Scientist: How does an antibody grip a mostly helical patch where arginines and lysines sit beside proline, phenylalanine and leucine? It has both charge and greasy surface to deal with. The target is a THAP-type domain-containing protein from Nitrospirota.

Target sequence: MHDLTCLIKGCQARVYAPAGTHSICREHFLNFLTWRRRKGPQMFLKYAGMTMEERDPFVAEWANTIRVEEVPTAAVPKS

Starting antibody Fv: VH: QVKLVESGGGVVQPGRSLRLSCEASGFTSDDDHDHWVRQAPGKGLEWVAVIADSPSVKYYADSVKGRFTISRDNSKNTVFMQMDSLRAEDTAVYYCHRVSGRNSYILDYWGQGTLVTVSS VL: DIQMTQSPSTLSASVGDRVTITCRASQSVVEWLAWYQQKAGKAPKLLIYKASTLQSGVPSRFSGSGSETDFTLTISSLQPDDVATYYCQQLFDPPFTFGQGTKVEIK

The two are predicted to dock like this:
């Protein structure tokens, strides 16, 4: 059972860890950890105790800061 | 208007245990994080432990890991620190420190401290 | 662990002098640094949060600046009531370590 994909659009790396109700690869996991620490102790401590659903808004906020290099057009069709 | 009062300090021999309490009066919030900070006589401040708003989230200084346990009752009115296997170097005034608030504005509250003396 | 180094250890100045205390972190703490004042026999009191945010009720002669690894607490005009020991604390990564303190005295 290896069906989950990294939340970050365009990322093809293997899933490593949950991020809220989603999944992310190892490199994005470390990036997100760094992002949470940079937001300060109140948020860092609060997030650690949240449910998956409670975490989703923070995951979304972080994900919106990520720019993944454009992959070849065959791999990422435009709708 | 939060007031913190520590208790449970005293004189004990090495290897013994003490349980510190910190009683809070006044308003509590959803974003209260509680710390223990200690100060050995004539020395600077040393951070010891934190318990977050969610009580399962805890961190400790390396010097106390495995020996000290921070906890808090369900009402958030009392913070505890169970101190086991006490050593002479644990001798200090122990302060409880509540940090409330979010983002760019916080409120901090300190107790008066309780003295723990560990000597043979 | 992140080490916090304060300078100077002791500072003696006259009433009205501008006083500057520095705090250096062994690695970046971004802006997550607090300054505390502690008078003899008393609990510490928070002066500055998030490097530069002055707490309510703290006199405006106190200010904080800096980011990443280098931080400064400034008292624009030293007053007798400011005789105390001052500590920085990083709040970026637990353990949330303090600096060793700076004792401020009046000449």
């Amino acid at each position: 059972m290896h069906d989950l994909t990294c939340l970050i659009k365009g990322c093809q790396a293997r899933v490593y860890a949950p991020a809220g109700t989603h999944s992310i690869c190892r490199e994005h996991f470390l990036n997100f950890l760094t992002w949470r620490r940079r937001k300060g102790p109140q948020m860092f401590l609060k997030y650690a105790g949240m449910t998956m659903e409670e975490r989703d808004p923070f995951v979304a906020e972080w994900a919106n800061t990520i720019r993944v290099e454009e992959v070849p057009t065959a791999a990422v069709p435009k709708s | 208007q939060v007031k913190l009062v520590e208790s449970g300090g005293g004189v004990v021999q090495p290897g013994r245990s003490l349980r510190l309490s910190c009683e809070a009066s006044g308003f509590t919030s959803d974003d209260d994080h509680d710390h223990w900070v200690r100060q050995a006589p004539g020395k600077g401040l040393e951070w010891v432990a934190v318990i977050a708003d969610s009580p399962s989230v805890k961190y400790y200084a390396d010097s106390v890991k495995g020996r000290f346990t921070i906890s808090r009752d369900n009402s958030k009115n009392t913070v505890f620190m169970q101190m086991d296997s006490l050593r002479a170097e644990d001798t200090a005034v122990y302060y409880c420190h509540r940090v409330s608030g979010r983002n760019s504005y916080i409120l901090d509250y300190w107790g008066q401290g309780t003295l723990v003396t560990v000597s043979s | 662990d992140i080490q916090m180094t304060q300078s100077p250890s002791t500072l003696s100045a006259s009433v009205g002098d501008r006083v500057t205390i520095t705090c250096r972190a062994s690695q970046s703490v971004v802006e997550w640094l607090a300054w505390y004042q502690q008078k003899a026999g008393k609990a510490p009191k928070l002066l500055i949060y998030k490097a530069s945010t002055l707490q309510s009720g703290v006199p405006s002669r106190f200010s904080g600046s800096g980011s990443e690894t280098d931080f400064t607490l400034t008292i624009s005009s030293l007053q007798p009531d400011d005789v105390a020991t001052y500590y920085c604390q990083q709040l970026f990564d637990p353990p949330f370590t303090f600096g060793q303190g700076t004792k401020v005295e009046i000449k």

Colleague: All structures and binding effects here are computed, not measured. Numbering runs sequentially along each chain, and each mutant is built on and compared with the best design so far, the incumbent.

Scientist: Light-chain Phe92 lies against target Arg37 and Arg38. What does Phe92 to His do?

Colleague: The mutant is predicted to bind worse. Histidine keeps only Arg37, though light-chain Phe96 gains contact with target Pro41. That may be too little compensation for losing Arg38.

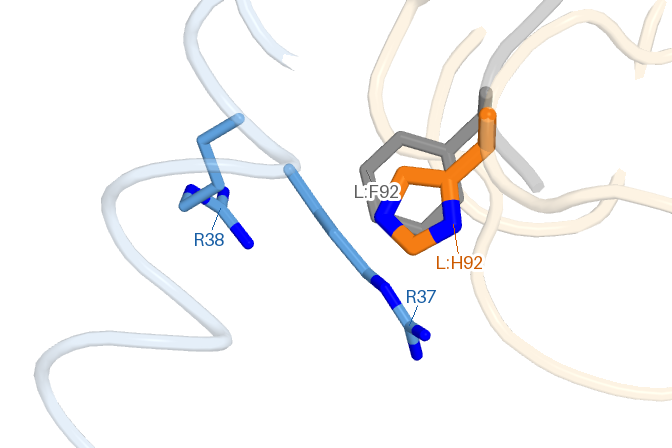
Light-chain Phe92 to His beside target Arg37 and Arg38, with the old side chain gray, the new orange and the target blue. Dashes in these pictures mark polar contacts in a single prediction; a bond that most other predictions lack is treated as absent in the text.

Scientist: And light-chain Phe92 to Gln?

Colleague: Predicted binding is about the same, so Phe92 stays. Glutamine also loses target Arg38, but new heavy-chain contacts may compensate: His33 and Val99 hydrogen-bond to target Gln42, and Val50 meets target Leu45.

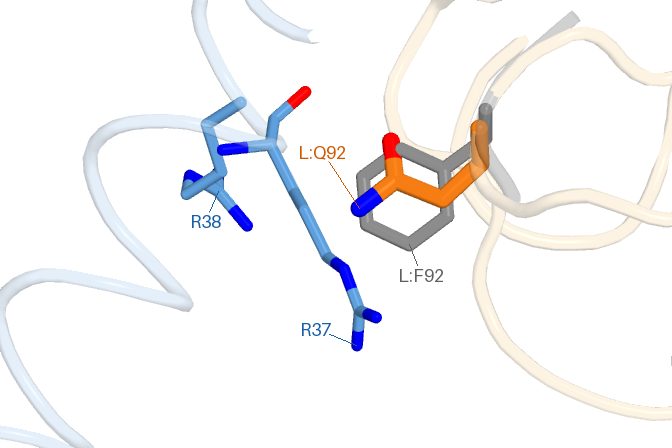
Light-chain Phe92 to Gln beside target Arg37 and Arg38.

Scientist: What about heavy-chain Val57 to Leu with light-chain Phe96 to His? The valine rests on target Ala48, and the phenylalanine grazes Pro41.

Colleague: That pair is predicted to bind far worse. No reliable arrangement of the complex emerges, so contacts cannot explain why.

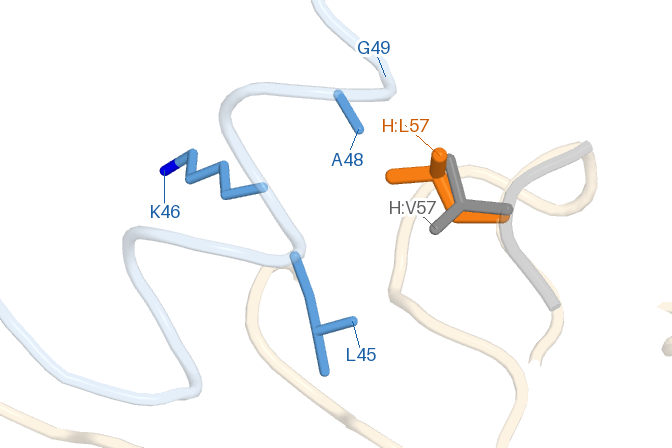
Heavy-chain Val57 to Leu near target Leu45, Lys46, Ala48 and Gly49.

Scientist: Heavy-chain Ser54 touches target Gly49, and heavy-chain Val99 skims Gln42. Suppose we change Ser54 to Asn and Val99 to Gly?

Colleague: Predicted binding is worse. Asn54 hydrogen-bonds to the Gly49 backbone, but heavy-chain Asp31 and His33 lose contacts with Gln42. Glycine may loosen its loop, though neither change is isolated.

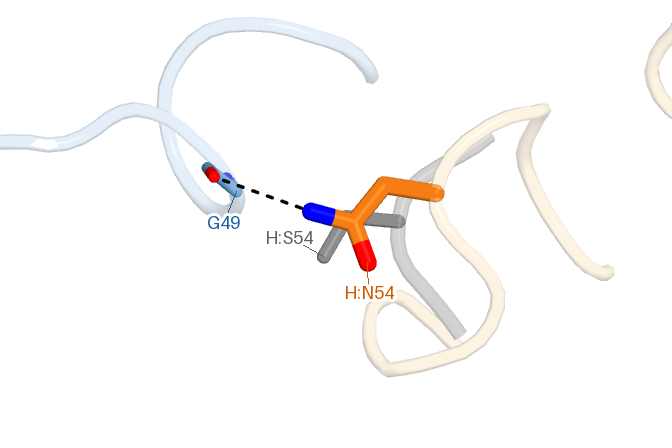
Heavy-chain Ser54 to Asn beside target Gly49.

Scientist: Light-chain Leu91 sits against target Pro41. How does Leu91 to Phe fare?

Colleague: It is predicted to bind worse, and its placement is uncertain. Perhaps the ring is too bulky there.

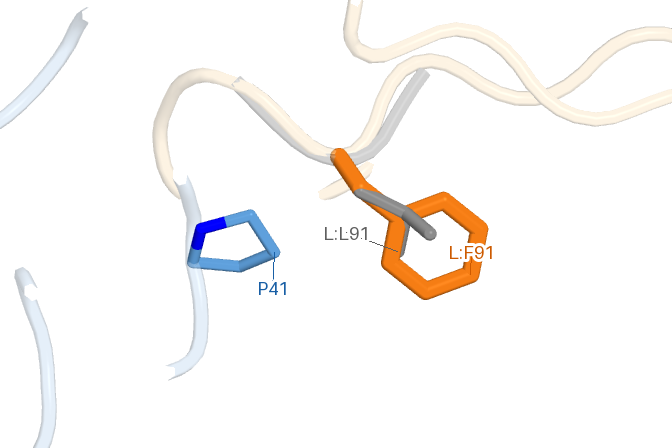
Light-chain Leu91 to Phe beside target Pro41.

Scientist: And light-chain Leu91 to Ala, with heavy-chain Asp30 to Asn? That aspartate only brushes target Lys46.

Colleague: This mutant is also predicted to bind worse. Asn30 remains marginal, while Ala91 hardly reaches target Pro41. Lost nonpolar contact is a plausible cause.

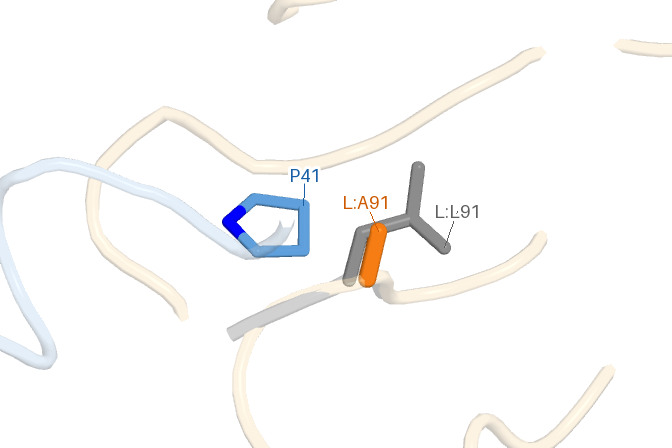
Light-chain Leu91 to Ala beside target Pro41.

Scientist: Take heavy-chain Ala52 to Ser and Gly101 to Phe. The alanine grazes target Leu45, and the glycine's backbone hydrogen-bonds to Gln42.

Colleague: Together they are predicted to bind worse. Ser52 still grazes Leu45, and Phe101 leans on Gln42 without the backbone bond. Heavy-chain Asp31 now bonds to Gln42 through its side chain instead of its backbone. Either that rearrangement or serine's polarity could be costly.

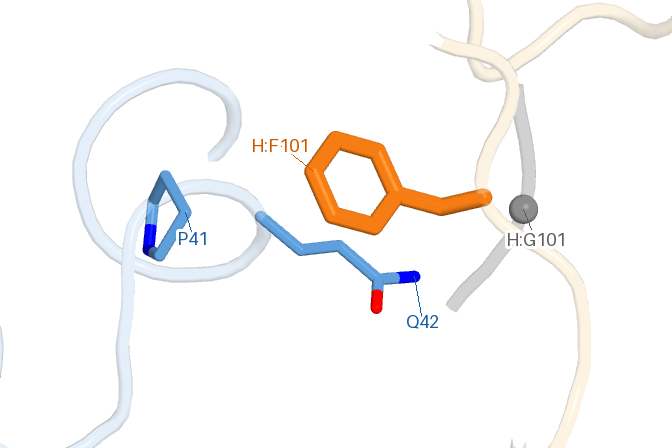
Heavy-chain Gly101 to Phe near target Pro41 and Gln42.

Scientist: Back at target Pro41, what of light-chain Leu91 to Tyr?

Colleague: It is predicted to bind worse, with no dependable structure. Alongside the phenylalanine and alanine mutants, this suggests that leucine's size and shape suit the spot.

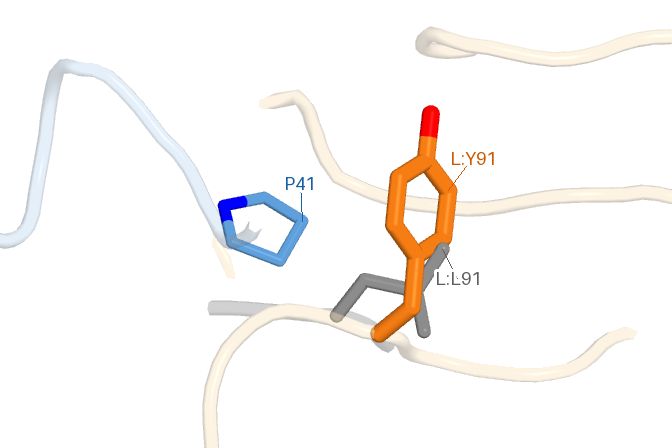
Light-chain Leu91 to Tyr beside target Pro41.

Scientist: What about heavy-chain Asp30 to Phe, at the fringe of target Lys46?

Colleague: Predicted binding is essentially unchanged, and the incumbent stays. Phe30 makes no lasting contact, while heavy-chain Asp31 settles against Lys46 and loses its backbone bond to target Gln42. Position 30's charge seems dispensable.

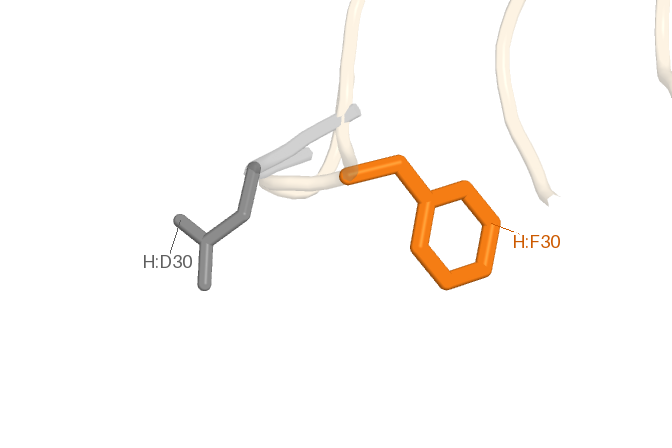
Heavy-chain Asp30 to Phe, with the old binder laid onto the new pose and no target residue close enough to draw.

Scientist: Suppose heavy-chain Asp30 to Ile accompanies light-chain Phe92 to Tyr, where the ring meets target Arg37 and Arg38?

Colleague: The mutant is predicted to bind better and becomes the incumbent, carrying both changes. Tyr92 keeps both arginines, Ile30 has no stable contact, and heavy-chain Asp31 adds packing against target Lys46. A ring with a polar hydroxyl may suit arginines, but the credit cannot be divided.

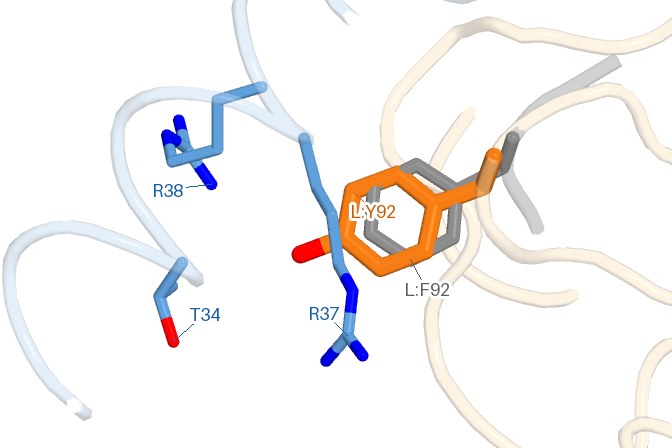
Light-chain Phe92 to Tyr near target Thr34, Arg37 and Arg38.

Scientist: Heavy-chain Asp31 forms a salt bridge with target Lys46 and a backbone bond to Gln42, while heavy-chain Arg102 puts positive charge near that lysine. What of Asp31 to Leu with Arg102 to Trp?

Colleague: Predicted binding worsens. Leu31 holds nothing steadily, and Trp102 just skims Gln42. Losing the aspartate's interactions probably outweighs any relief from repulsion.

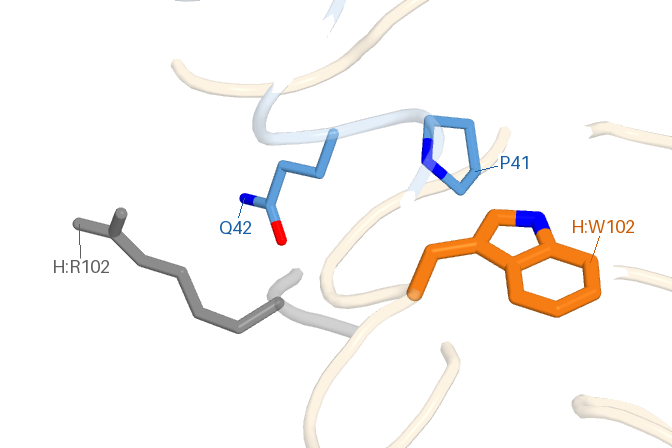
Heavy-chain Arg102 to Trp near target Pro41 and Gln42, with the old binder laid onto the new pose.

Scientist: Heavy-chain His33 touches target Gln42 and Leu45 and bonds to the Gln42 backbone. What does His33 to Asn do?

Colleague: It is predicted to bind better, so Asn33 joins the incumbent. It keeps Leu45 and hydrogen-bonds to Gln42, as does the heavy-chain Val99 backbone. Heavy-chain Asp31 and Ser54 lose packing against target Lys46 and Gly49, respectively. The smaller amide may accommodate Gln42 more comfortably.

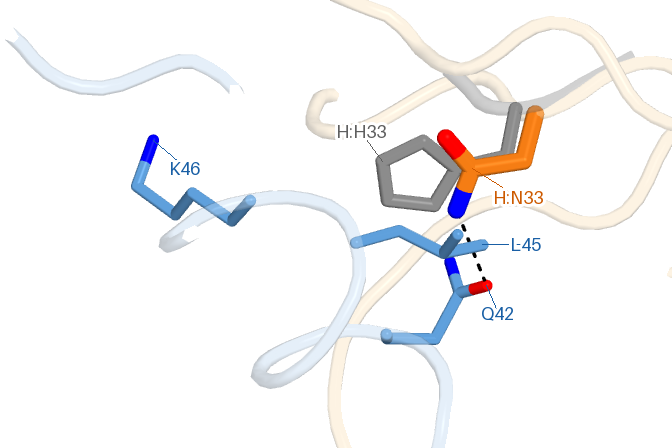
Heavy-chain His33 to Asn near target Gln42, Leu45 and Lys46.

Scientist: How about heavy-chain Ser54 to Tyr with light-chain Val30 to Thr? The serine now scarcely reaches target Gly49, and the valine rests on Arg38.

Colleague: This is predicted to bind far worse. Tyr54 contacts target Lys46, Gly49 and Met50 and hydrogen-bonds to target Glu54, while Thr30 keeps Arg38. However, heavy-chain Gly101 loses its bond to target Gln42, and light-chain Tyr92 loses Arg38. New contacts at the edge may pull the centre out of place.

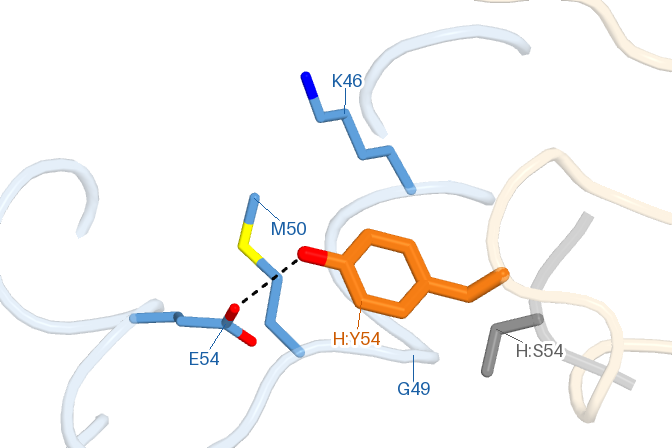
Heavy-chain Ser54 to Tyr near target Lys46, Gly49, Met50 and Glu54.

Scientist: Consider heavy-chain Gly101 to Tyr with light-chain Phe96 to Tyr. The glycine's backbone bonds to target Gln42, and the phenylalanine now rests on Pro41.

Colleague: The pair is predicted to bind better, and both enter the incumbent. Tyr101 lies against Gln42, while Tyr96 lightly touches target Pro41, Phe44 and Leu45. Gln42 gains a bond to the heavy-chain Asp31 side chain but loses those to heavy-chain Asn33 and the backbone at 31, 99 and 101. The contacts don't readily explain the gain, especially as the Phe101 mutant packs similarly.

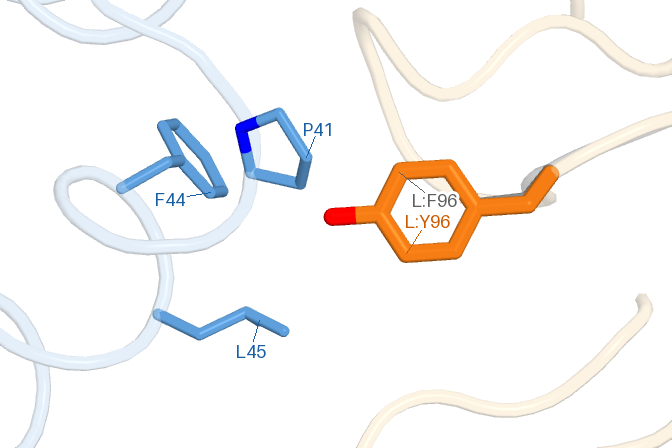
Light-chain Phe96 to Tyr near target Pro41, Phe44 and Leu45.

Scientist: What about light-chain Leu91 to Asn and Pro94 to Trp? The old residues cover target Pro41 and Phe44, respectively.

Colleague: Predicted binding is far worse, with no trustworthy structure to inspect. Polarity at 91, or added bulk and an altered loop at 94, might spoil the nonpolar fit.

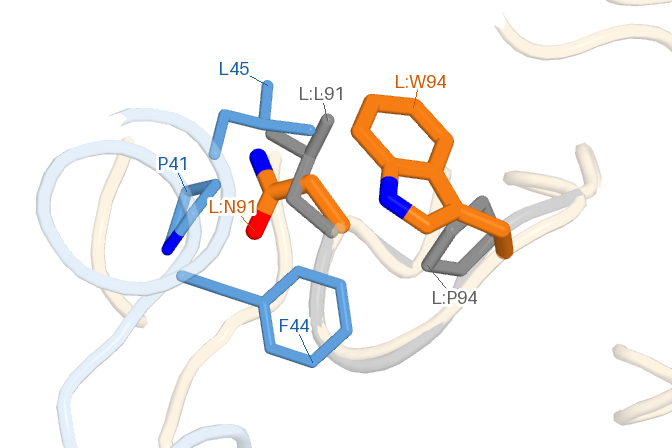
Light-chain Pro94 to Trp and Leu91 to Asn near target Pro41, Phe44 and Leu45, with the mutant laid onto the earlier design's pose.

Scientist: And heavy-chain Tyr59 to Gln with Tyr101 to Gln? Those rings meet target Leu45 and Gln42, respectively.

Colleague: The mutant is predicted to bind worse. Gln101 still touches Gln42, whose hydrogen bond shifts from heavy-chain Asp31 to Asn33, but Gln59 lets go of the target. Uncovering Leu45 may contribute.

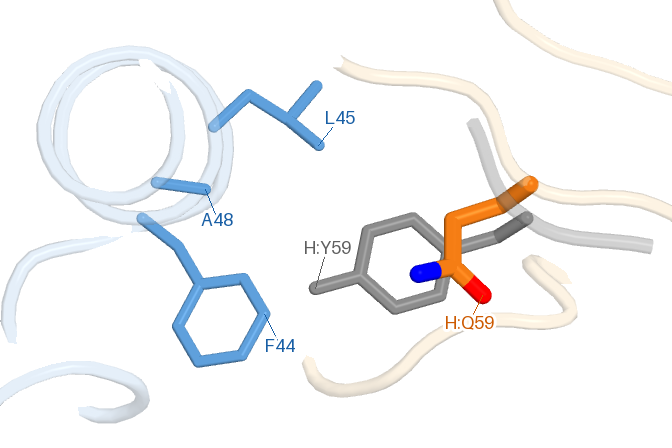
Heavy-chain Tyr59 to Gln near target Phe44, Leu45 and Ala48.

Scientist: Light-chain Asp93 forms a salt bridge with target Arg37, and light-chain Tyr96 skims the nonpolar patch. What of Asp93 to Glu with Tyr96 to Ser?

Colleague: Binding is expected to be worse. Glu93 keeps the bridge, while Ser96 loses contact, although heavy-chain Ala52 and Tyr101 pick up target Leu45 and Pro41. The ring may fill useful space, or the longer acid may fit less well.

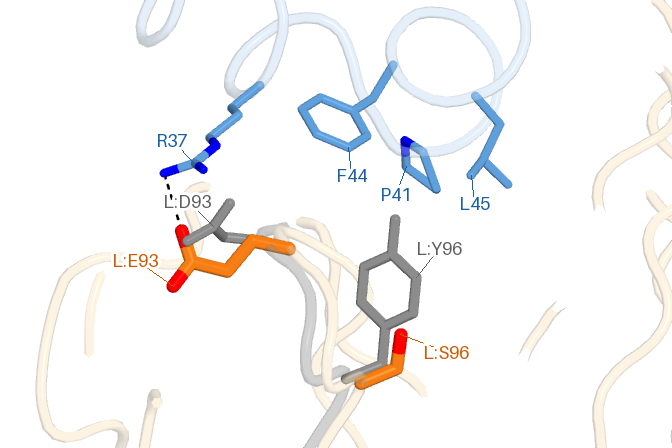
Light-chain Asp93 to Glu and Tyr96 to Ser near target Arg37, Pro41, Phe44 and Leu45.

Scientist: How do light-chain Ser28 to Ala and Tyr92 to Thr fare? The serine grazes target Arg38, and the tyrosine spans Arg37 and Arg38.

Colleague: They are predicted to bind worse. Ala28 loses contact and Thr92 keeps only Arg37, although light-chain Glu68 gains a salt bridge to Arg38 and light-chain Tyr96 meets target Leu45. Reduced cover of Arg38 may matter, though the Gln92 mutant suggests that this can be offset.

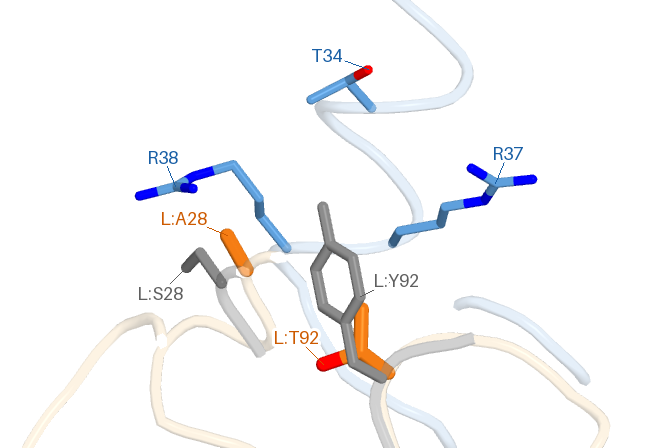
Light-chain Tyr92 to Thr and Ser28 to Ala near target Thr34, Arg37 and Arg38.

Scientist: Which design comes out best?

Colleague: The incumbent with heavy-chain Asp30 to Ile, His33 to Asn and Gly101 to Tyr, plus light-chain Phe92 to Tyr and Phe96 to Tyr. It is predicted to bind far better than the start, with a confidently modelled interface.

Its sequence: VH: QVKLVESGGGVVQPGRSLRLSCEASGFTSIDDNDHWVRQAPGKGLEWVAVIADSPSVKYYADSVKGRFTISRDNSKNTVFMQMDSLRAEDTAVYYCHRVSYRNSYILDYWGQGTLVTVSS VL: DIQMTQSPSTLSASVGDRVTITCRASQSVVEWLAWYQQKAGKAPKLLIYKASTLQSGVPSRFSGSGSETDFTLTISSLQPDDVATYYCQQLYDPPYTFGQGTKVEIK

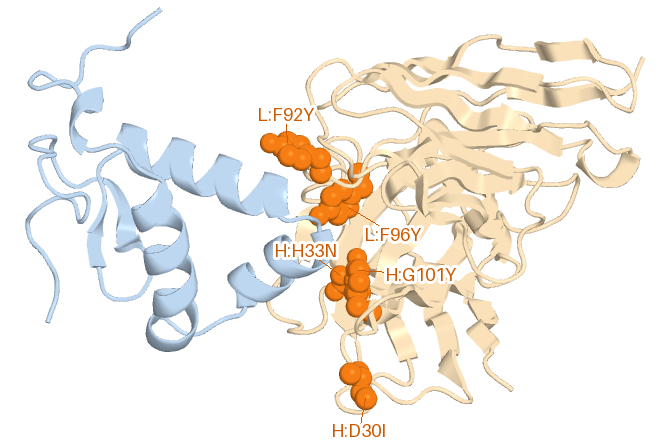
The whole final complex, with the target pale blue, the binder pale orange and side chains that differ from the start as orange spheres.

Scientist: So what does this target want from a binder?

Colleague: The predictions favor acids facing its positive charges: heavy-chain Asp31 at target Lys46 and light-chain Asp93 at target Arg37. They also favor light-chain Tyr92 across both arginines, with light-chain Trp32 bonding to the target Arg38 backbone and covering Lys39 through Pro41.

The nonpolar patch takes closely fitting partners: light-chain Leu91 and Pro94 on target Pro41 and Phe44, and heavy-chain Tyr59 and Val57 on target Leu45 and Ala48. Near target Gln42 and Leu45, the small amide of heavy-chain Asn33 is the only gain traced to a single change. Tyrosines at heavy-chain 101 and light-chain 96 are favored as a pair.

The predictions argue against aromatic rings at light-chain 91 and, less directly, against small or polar residues there, or removing heavy-chain Asp31 or Tyr59. Nor do they favor extra contacts at the rim when the hold on target Arg38 and Gln42 slips.